# Shaping a minibinder against a NifX family protein

The starting design is an 85-residue minibinder that rests its second and third helices against a putative Fe-Mo cluster-binding NifX family protein from Rhizomicrobium.

Target sequence: MKFAVASEDFQSISGHAGHAARFLVYEAEAGEHPVEIARIDLNEEQTVHNFKGGAHPLDGVQVLIAGSAGGCFVEKMKERGITTVVAPNMAPATAVAAYMLGILAPLTEAGACSCSHEH

Starting design: NRREQRRKERLARQMRGMISRLERKWPDNPLVQRRLRYARKLVDFHLENATADTMAWIAREYRVLVARIDRAAKGGPAGPAFLAQ

Folding the sequences together gives this model.
């Protein structure tokens, strides 16, 4: 199972998933420690907020972890078959391990903000 | 620092204790044993990679996890699916 973790400094989990440009990519199997296998650097037009459609660099992962995410982001990820998880205040590898254990739950739409914006 | 490391080690001992108790309770349940083996392996991972505050949160979640595993092993309707994860 592959994970993308929003991380502007490649050391800590970053918030604002829709505007995130940098991701750590982990692979994790049941019974094994998470392993960083890649990094993704998006340009401005490739951030999920700005992306206009088509194949995306994030399409290779099953789970995306960020410090925060809005309802619009969660919807966009769901359309790509990507599960969104919020995990502030921990190391990226710790968050991946916590998800694999089942102690870190996916973000549901009930906990996310509206996708509707007037501004 | 040494205080932070000692706190993490205390938390790791607590987590291993919770796991050991449940291993002894369900010795003949291979799904329980598999879930607990993974949880135990990750205690060392967390000890190496988490801050003491994060480790304290993880230890609280291990209490919830152990309770869920115990409930599932008792034969709740979602039990087999949860244990198979």
């Amino acid at each position: 199972m592959k994970f993308a973790v929003a991380s502007e400094d490649f050391q800590s989990i970053s918030g604002h998933a829709g505007h995130a440009a940098r991701f750590l990519v982990y692979e994790a199997e049941a019974g094994e420690h998470p392993v960083e296998i890649a990094r993704i650097d998006l340009n401005e037009e490739q951030t999920v907020h700005n992306f206009k459609g088509g194949a995306h660099p994030l399409d290779g992962v099953q789970v995306l972890i960020a410090g925060s995410a809005g309802g619009c982001f969660v919807e966009k990820m769901k359309e790509r078959g990507i599960t969104t998880v919020v995990a502030p205040n921990m190391a990226p590898a710790t968050a991946v391990a916590a998800y694999m254990l089942g102690i870190l739950a996916p973000l549901t739409e009930a906990g996310a903000c509206s996708c509707s914006h007037e501004h | 620092n040494r205080r932070e490391q000692r706190r993490k080690e205390r938390l790791a001992r607590q987590m291993r204790g919770m796991i050991s108790r449940l291993e002894r309770k369900w010795p003949d349940n291979p799904l329980v044993q598999r879930r607990l083996r993974y949880a135990r392996k990750l205690v060392d991972f967390h000890l190496e990679n988490a801050t003491a505050d994060t480790m304290a949160w993880i230890a609280r979640e291990y209490r919830v996890l152990v309770a869920r595993i115990d409930r599932a092993a008792k034969g709740g309707p979602a039990g087999p699916a949860f244990l198979a994860q």

On the binder's second helix, Arg35, Tyr38 and Lys41 hydrogen-bond to the target's backbone at Leu101, Glu32 and Gly31, respectively. Leu42 and Phe45 cover part of a target helix around Ala97. From the binder's third helix, Thr54 bonds to the backbone of the target's Asn89, Trp57 lies against its Met90, and Glu61, Tyr62 and Leu65 gather around its Ile103.

All structures and changes in binding described here are computed, and none has been checked by measurement. Each step makes one substitution in the baseline, meaning the best design so far.

## Step 1: Arg35Val

Does the Arg35Val variant retain, exceed or fall short of the baseline's binding?

Prediction: It falls far short. Arg35 donates a hydrogen bond to the backbone of the target's Leu101, which valine's short hydrocarbon side chain cannot do. The variant has no reliable modelled placement, so that bond's role is an inference.

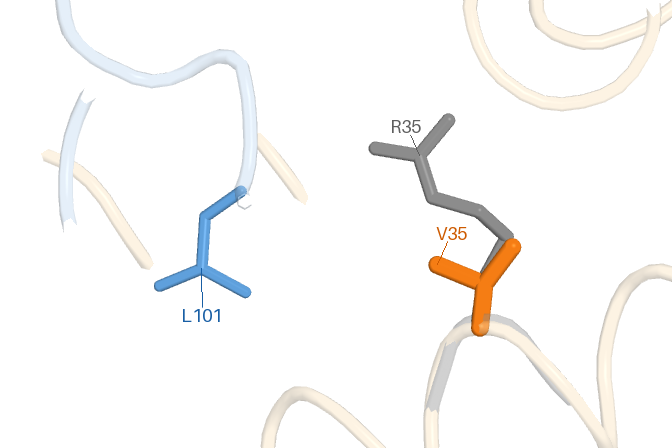
Arg35Val laid onto the earlier design's pose near target Leu101, with the old side chain gray, the new one orange and target residues blue. Throughout, dashed lines are the polar contacts of just the one model drawn; the discussion ignores those that don't recur across predictions.

## Step 2: Glu61Asp

Is binding better after Glu61Asp, or not?

Prediction: Not better, and in fact much worse. Glu61, on the third helix, leans against the target's Ile103. Aspartate keeps the charge but is one methylene shorter, possibly offering less nonpolar surface to that isoleucine. How the variant docks is uncertain.

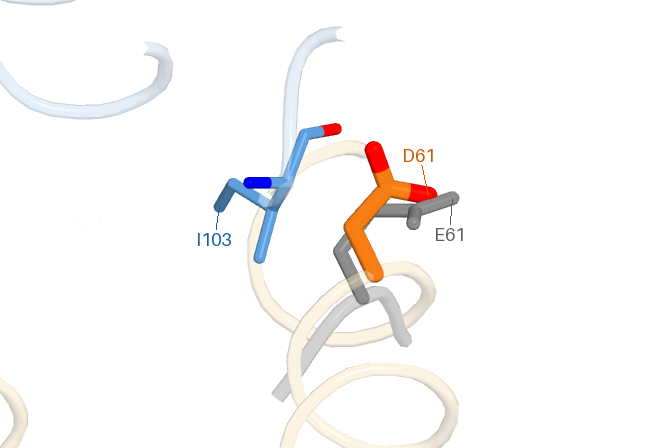
Glu61Asp beside target Ile103.

## Step 3: Ala39Phe

Would Ala39Phe strengthen how the binder grips the target?

Prediction: No, it weakens the grip greatly. Ala39, on the second helix, only grazes the target's Leu101. With phenylalanine no dependable arrangement emerges, perhaps because the space beside that leucine is too tight for a ring.

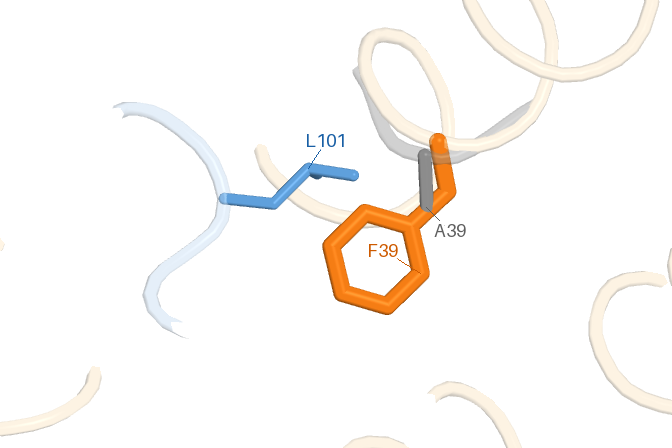
Ala39Phe beside target Leu101.

## Step 4: Arg35Gln

After Arg35Gln, does the binder bind the target more or less avidly?

Prediction: Less avidly, it seems. Arginine's bond to the backbone of the target's Leu101 disappears, and glutamine finds no lasting partner. It can donate hydrogen bonds, but probably lacks the reach for this one.

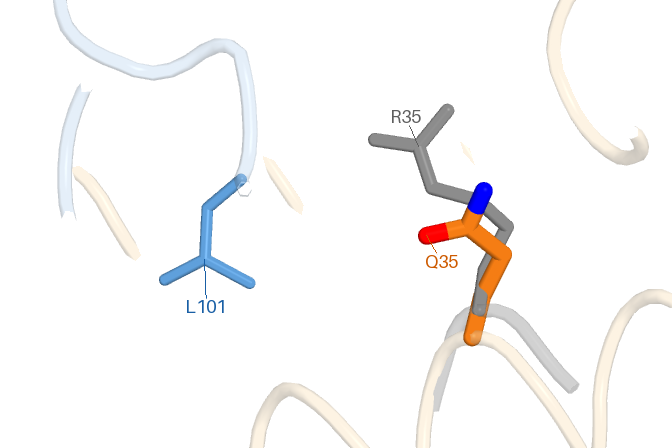
Arg35Gln near target Leu101.

## Step 5: Phe45Tyr

Would the binder bind better or worse after Phe45Tyr?

Prediction: Worse, apparently. Phe45 nestles among the target's His33, Pro34, Ala93 and Ala97. Tyrosine keeps His33 and Ala93 but trades Pro34 and Ala97 for Thr94, while the binder's Leu65 picks up the target's Leu101. The added hydroxyl seems to shift the ring out of a largely nonpolar seat.

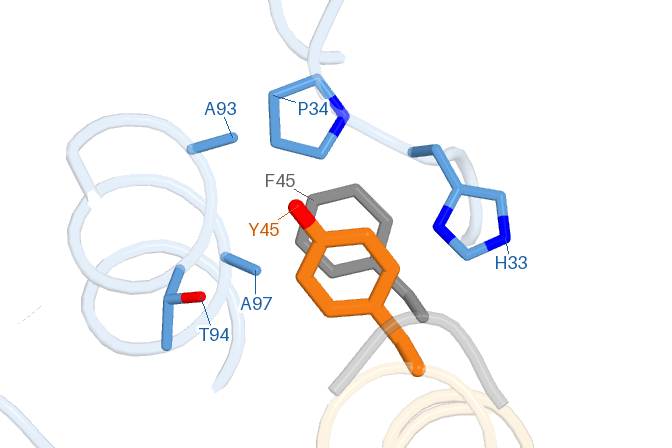
Phe45Tyr among target His33, Pro34, Ala93, Thr94 and Ala97.

## Step 6: Ala39Leu

Claim: the Ala39Leu variant is a better binder than the baseline. Agree or disagree?

Prediction: Disagree; it binds far worse. Alanine's light touch on the target's Leu101 gives way to a complex that cannot be modelled with confidence. Leucine is more flexible than phenylalanine, yet it too may be more than the space allows.

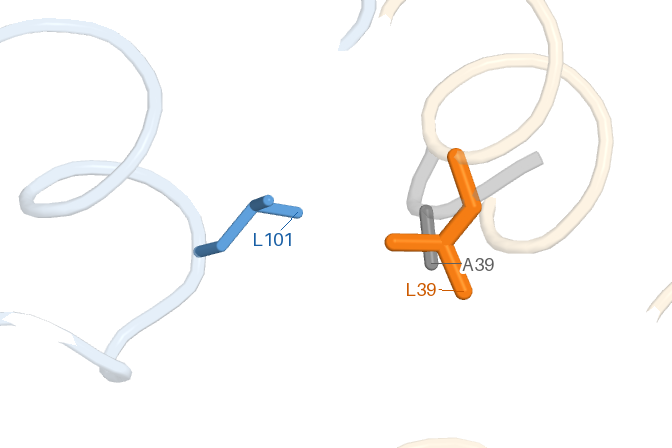
Ala39Leu beside target Leu101.

## Step 7: Arg35Phe

Does Arg35Phe retain, exceed or fall short of the baseline's binding?

Prediction: It falls short. The ring rests against the target's Leu101 but cannot hydrogen-bond to its backbone. Valine, glutamine and phenylalanine all do worse here, suggesting that this baseline benefits from arginine's length and charged tip together.

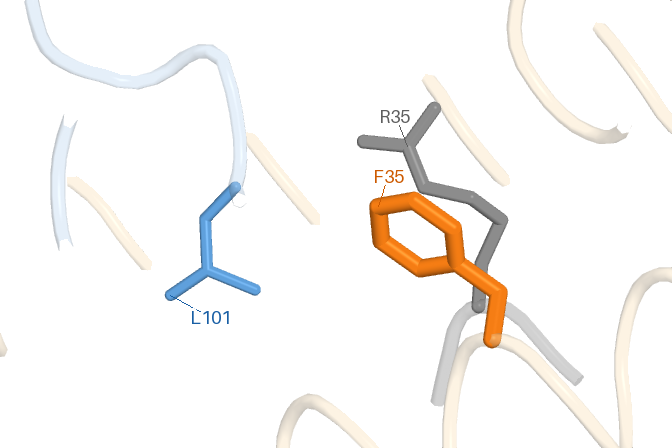
Arg35Phe beside target Leu101.

## Step 8: Thr54Gln

Is binding better after Thr54Gln, or not?

Prediction: No, it is worse. Like threonine, glutamine at this third-helix position bonds to the backbone of the target's Asn89, and it adds contact with Met90. The contacts do not explain the decline.

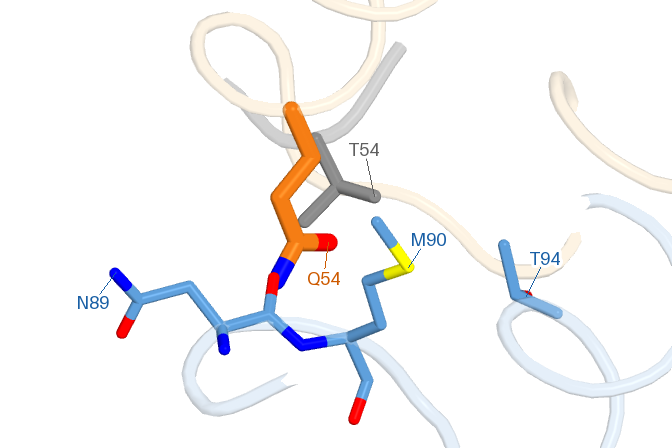
Thr54Gln near target Asn89, Met90 and Thr94.

## Step 9: Phe45His

Would Phe45His strengthen the binder's grip?

Prediction: No, it weakens it sharply. Phenylalanine fills the space between the target's His33, Pro34, Ala93 and Ala97, whereas the histidine variant has no clear docking position. Together with the tyrosine result, this suggests that the site favors a wholly nonpolar ring.

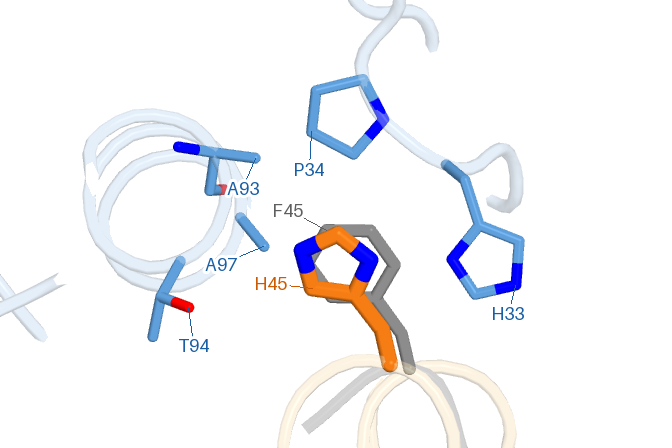
Phe45His among target His33, Pro34, Ala93, Thr94 and Ala97.

## Step 10: Tyr38Asn

After Tyr38Asn, does the binder bind more or less avidly?

Prediction: More avidly, it seems. Tyr38 touches the target's Gly31, Met100 and Leu101 and bonds to the backbone of Glu32, while asparagine simply lies against Ala30 and Gly31. The binder's Leu42 now reaches that glycine too, although its Lys41 loses both the bond to Gly31 and contact with the target's His33.

A smaller side chain may let the target's loop settle more comfortably against the second helix. Tyr38Asn is carried into the baseline.

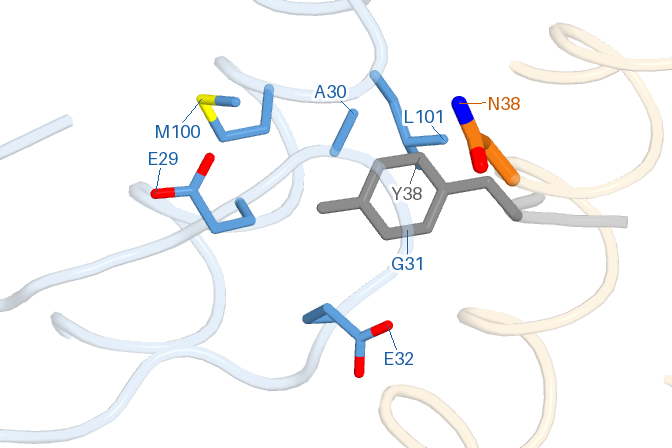
Tyr38Asn near target Ala30, Gly31, Glu32, Met100 and Leu101.

## Step 11: Ala39Ile

Would the binder bind better or worse after Ala39Ile?

Prediction: Much worse, apparently. Isoleucine presses on the target's Leu101 where alanine only brushes it, and the binder's Ile58 gains the target's Ile103. However, binder Arg35 loses its bond to Leu101 and binder Leu65 leaves Ile103. As with phenylalanine and leucine, extra bulk probably disturbs the surrounding fit.

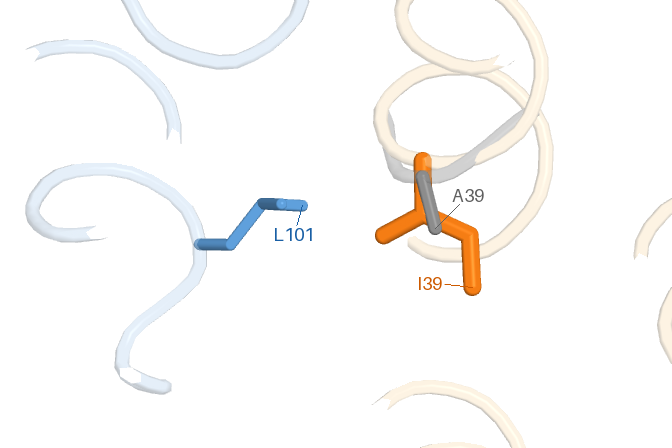
Ala39Ile beside target Leu101.

## Step 12: Leu65Arg

Claim: the Leu65Arg variant is a better binder than the baseline. Agree or disagree?

Prediction: Agree, it binds better. On the third helix, leucine touches the target's Ile103, whereas arginine lies against Gly102, where exposed loop backbone may suit a long side chain with a polar tip. The binder's Leu42 gains the target's Met100, and its His46 gains Thr94 and Ala97.

Meanwhile binder Arg35 loses its bond to Leu101, and binder Lys41 loses a salt bridge it has in the baseline with the target's Glu32. The benefit may therefore come from a broader resettling of the interface. Leu65Arg joins the baseline.

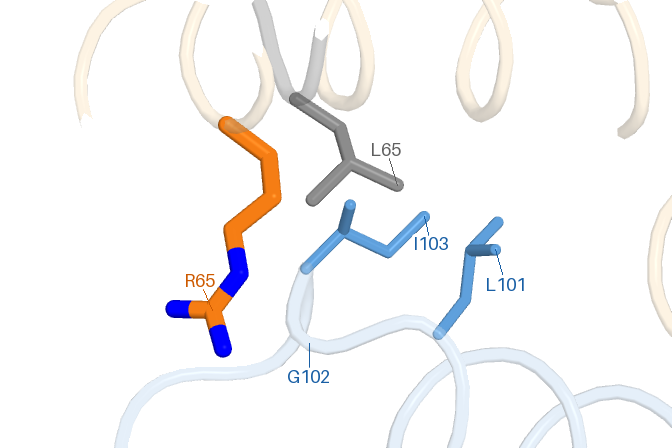
Leu65Arg near target Leu101, Gly102 and Ile103.

## Step 13: Thr54Val

Does Thr54Val retain, exceed or fall short of the baseline's binding?

Prediction: It retains it. In this baseline Thr54 rests against the target's Met90, and the similarly shaped valine does likewise. The hydroxyl appears dispensable, but removing it brings no gain, so threonine stays.

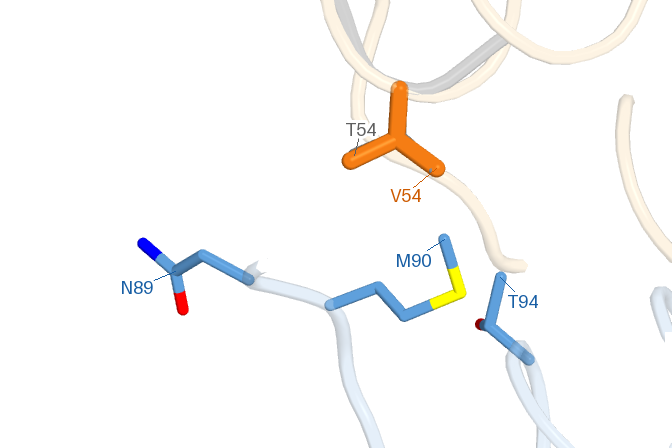
Thr54Val near target Asn89, Met90 and Thr94.

## Step 14: Glu61Gln

Is binding better after Glu61Gln, or not?

Prediction: Not better; it is essentially unchanged. Glutamine keeps glutamate's length and its contact with the target's Ile103. Set beside the aspartate result on an earlier baseline, this suggests that reach matters more than charge. Glu61 stays.

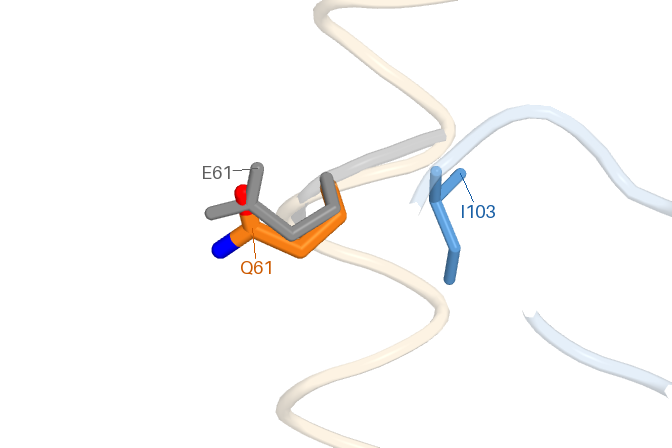
Glu61Gln beside target Ile103.

## Step 15: Asn49Tyr

Would Asn49Tyr strengthen the binder's grip?

Prediction: No, binding stays roughly where it is. Both residues, on the second helix, merely skim the target's Thr94. The larger ring apparently finds nothing more to hold, and it is not kept.

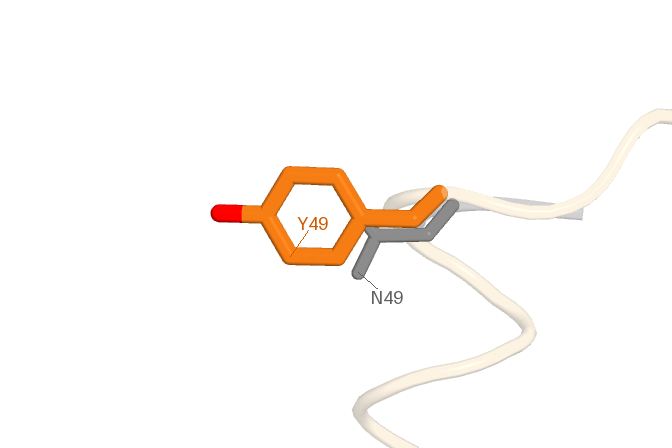
Asn49Tyr, with no target residue close enough to be drawn.

## Step 16: Arg6Glu

After Arg6Glu, does the binder bind more or less avidly?

Prediction: Apparently neither; binding looks unchanged. Position 6 lies on the first helix, and neither side chain holds on to the target, which probably explains why reversing the charge matters so little. Arg6 remains.

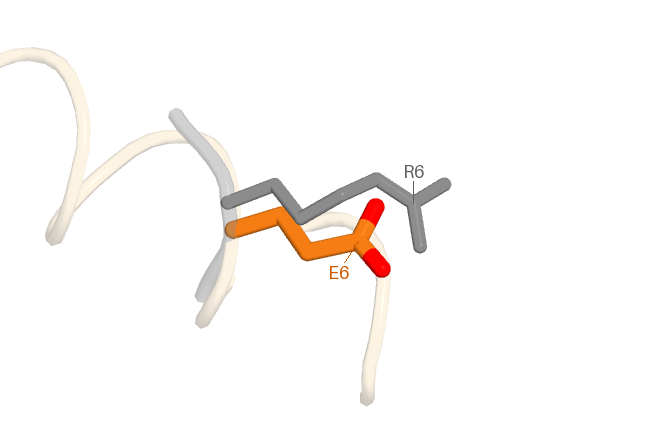
Arg6Glu, with no target residue near enough to show.

## Step 17: Asn38His

Would the binder bind better or worse after Asn38His?

Prediction: Neither, it should be similar. Histidine meets the target's Ala30 and Gly31 just as asparagine does. Both are polar and smaller than the original tyrosine, which may be what this spot needs. Asn38 is retained.

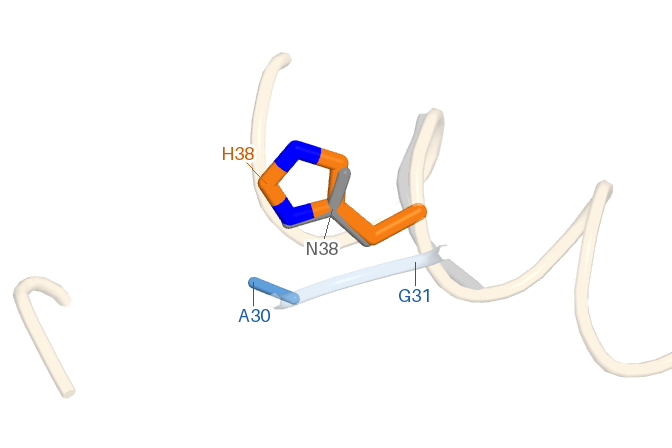
Asn38His beside target Ala30 and Gly31.

## Step 18: Leu42Arg

Claim: the Leu42Arg variant is a better binder than the baseline. Agree or disagree?

Prediction: Disagree; it binds far worse. Leu42 sits in the heart of the interface, against the target's Gly31, Ala97, Met100 and Leu101. The arginine variant yields no trustworthy placement, plausibly because burying a charge in these nonpolar surroundings is costly.

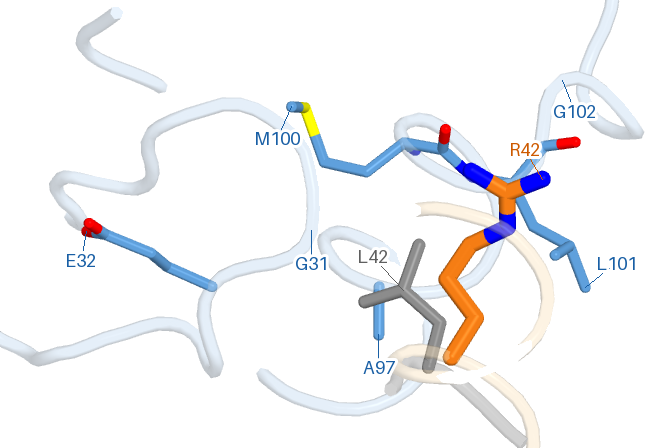
Leu42Arg laid onto the earlier design's pose, near target Gly31, Glu32, Ala97, Met100, Leu101 and Gly102.

## Step 19: Leu42Tyr

Does Leu42Tyr retain, exceed or fall short of the baseline's binding?

Prediction: It exceeds it. Tyrosine keeps leucine's contacts with the target's Gly31, Ala97, Met100 and Leu101, adds Glu32, and hydrogen-bonds to the backbone of Glu29, Gly31 and Glu32. The likely advantage is an uncharged ring that covers the nonpolar patch while delivering a hydroxyl to the loop. Leu42Tyr is carried forward.

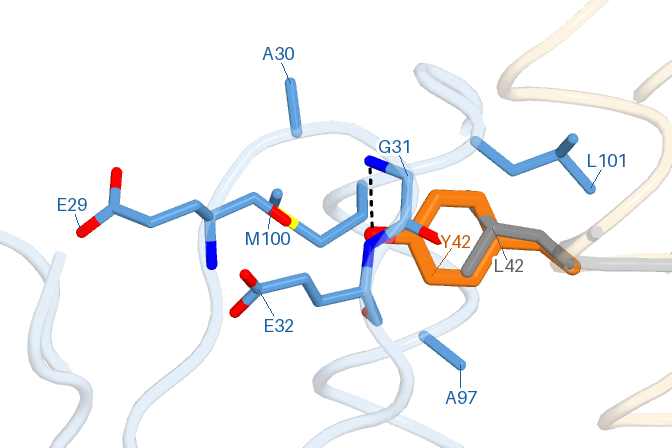
Leu42Tyr among target Glu29, Gly31, Glu32, Ala97, Met100 and Leu101.

## The final design

The best design overall combines Tyr38Asn, Leu65Arg and Leu42Tyr. It is predicted to bind far better than the starting design, with a confidently modelled interface.

Final sequence: NRREQRRKERLARQMRGMISRLERKWPDNPLVQRRLRNARKYVDFHLENATADTMAWIAREYRVRVARIDRAAKGGPAGPAFLAQ

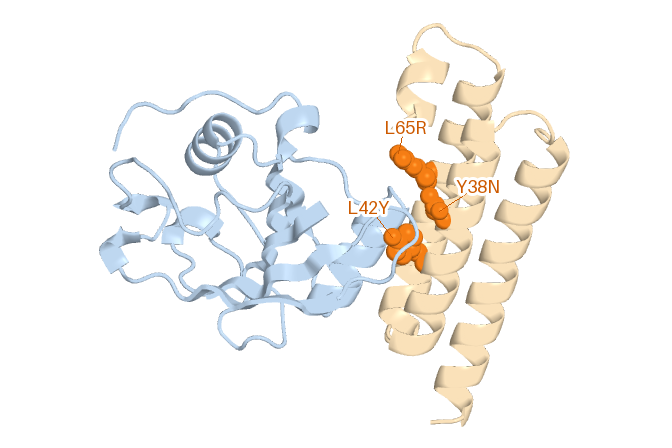
The whole final complex, with the target pale blue, the binder pale orange and the side chains that differ from the start as orange spheres.

## What does this target want from a binder?

The predictions favor nonpolar cover for the target's helix from Ala93 to Leu101, with polar groups reaching the backbone of the neighboring loops. On the binder's second helix, Tyr42 provides both. Phe45 supplies a nonpolar ring beside the target's Pro34, and His46 covers its Thr94, Ala97 and Ala98. Position 38 does best with a modest polar residue, asparagine or histidine, while Lys41 adds contact with the same target loop.

On the third helix, Trp57, Ile58, Glu61 and Tyr62 surround the target's Ile103, though only position 61 is varied here, and it seems to need the length of glutamate or glutamine. Arg65 touches the target's Gly102 and, in the final model, bonds to its backbone. Compact threonine or valine suits position 54.

The predictions disfavor bulk at binder position 39, arginine at 42, polar rings at 45, glutamine at 54 and aspartate at 61. Arg35 beats each alternative tried in the starting design, although its bond is absent from the final interface. The changes at positions 6 and 49 make little difference. Above all, added contact does not guarantee better predicted binding: Ala39Ile and Thr54Gln gain contacts and fare worse, while Tyr38Asn gives some up and fares better.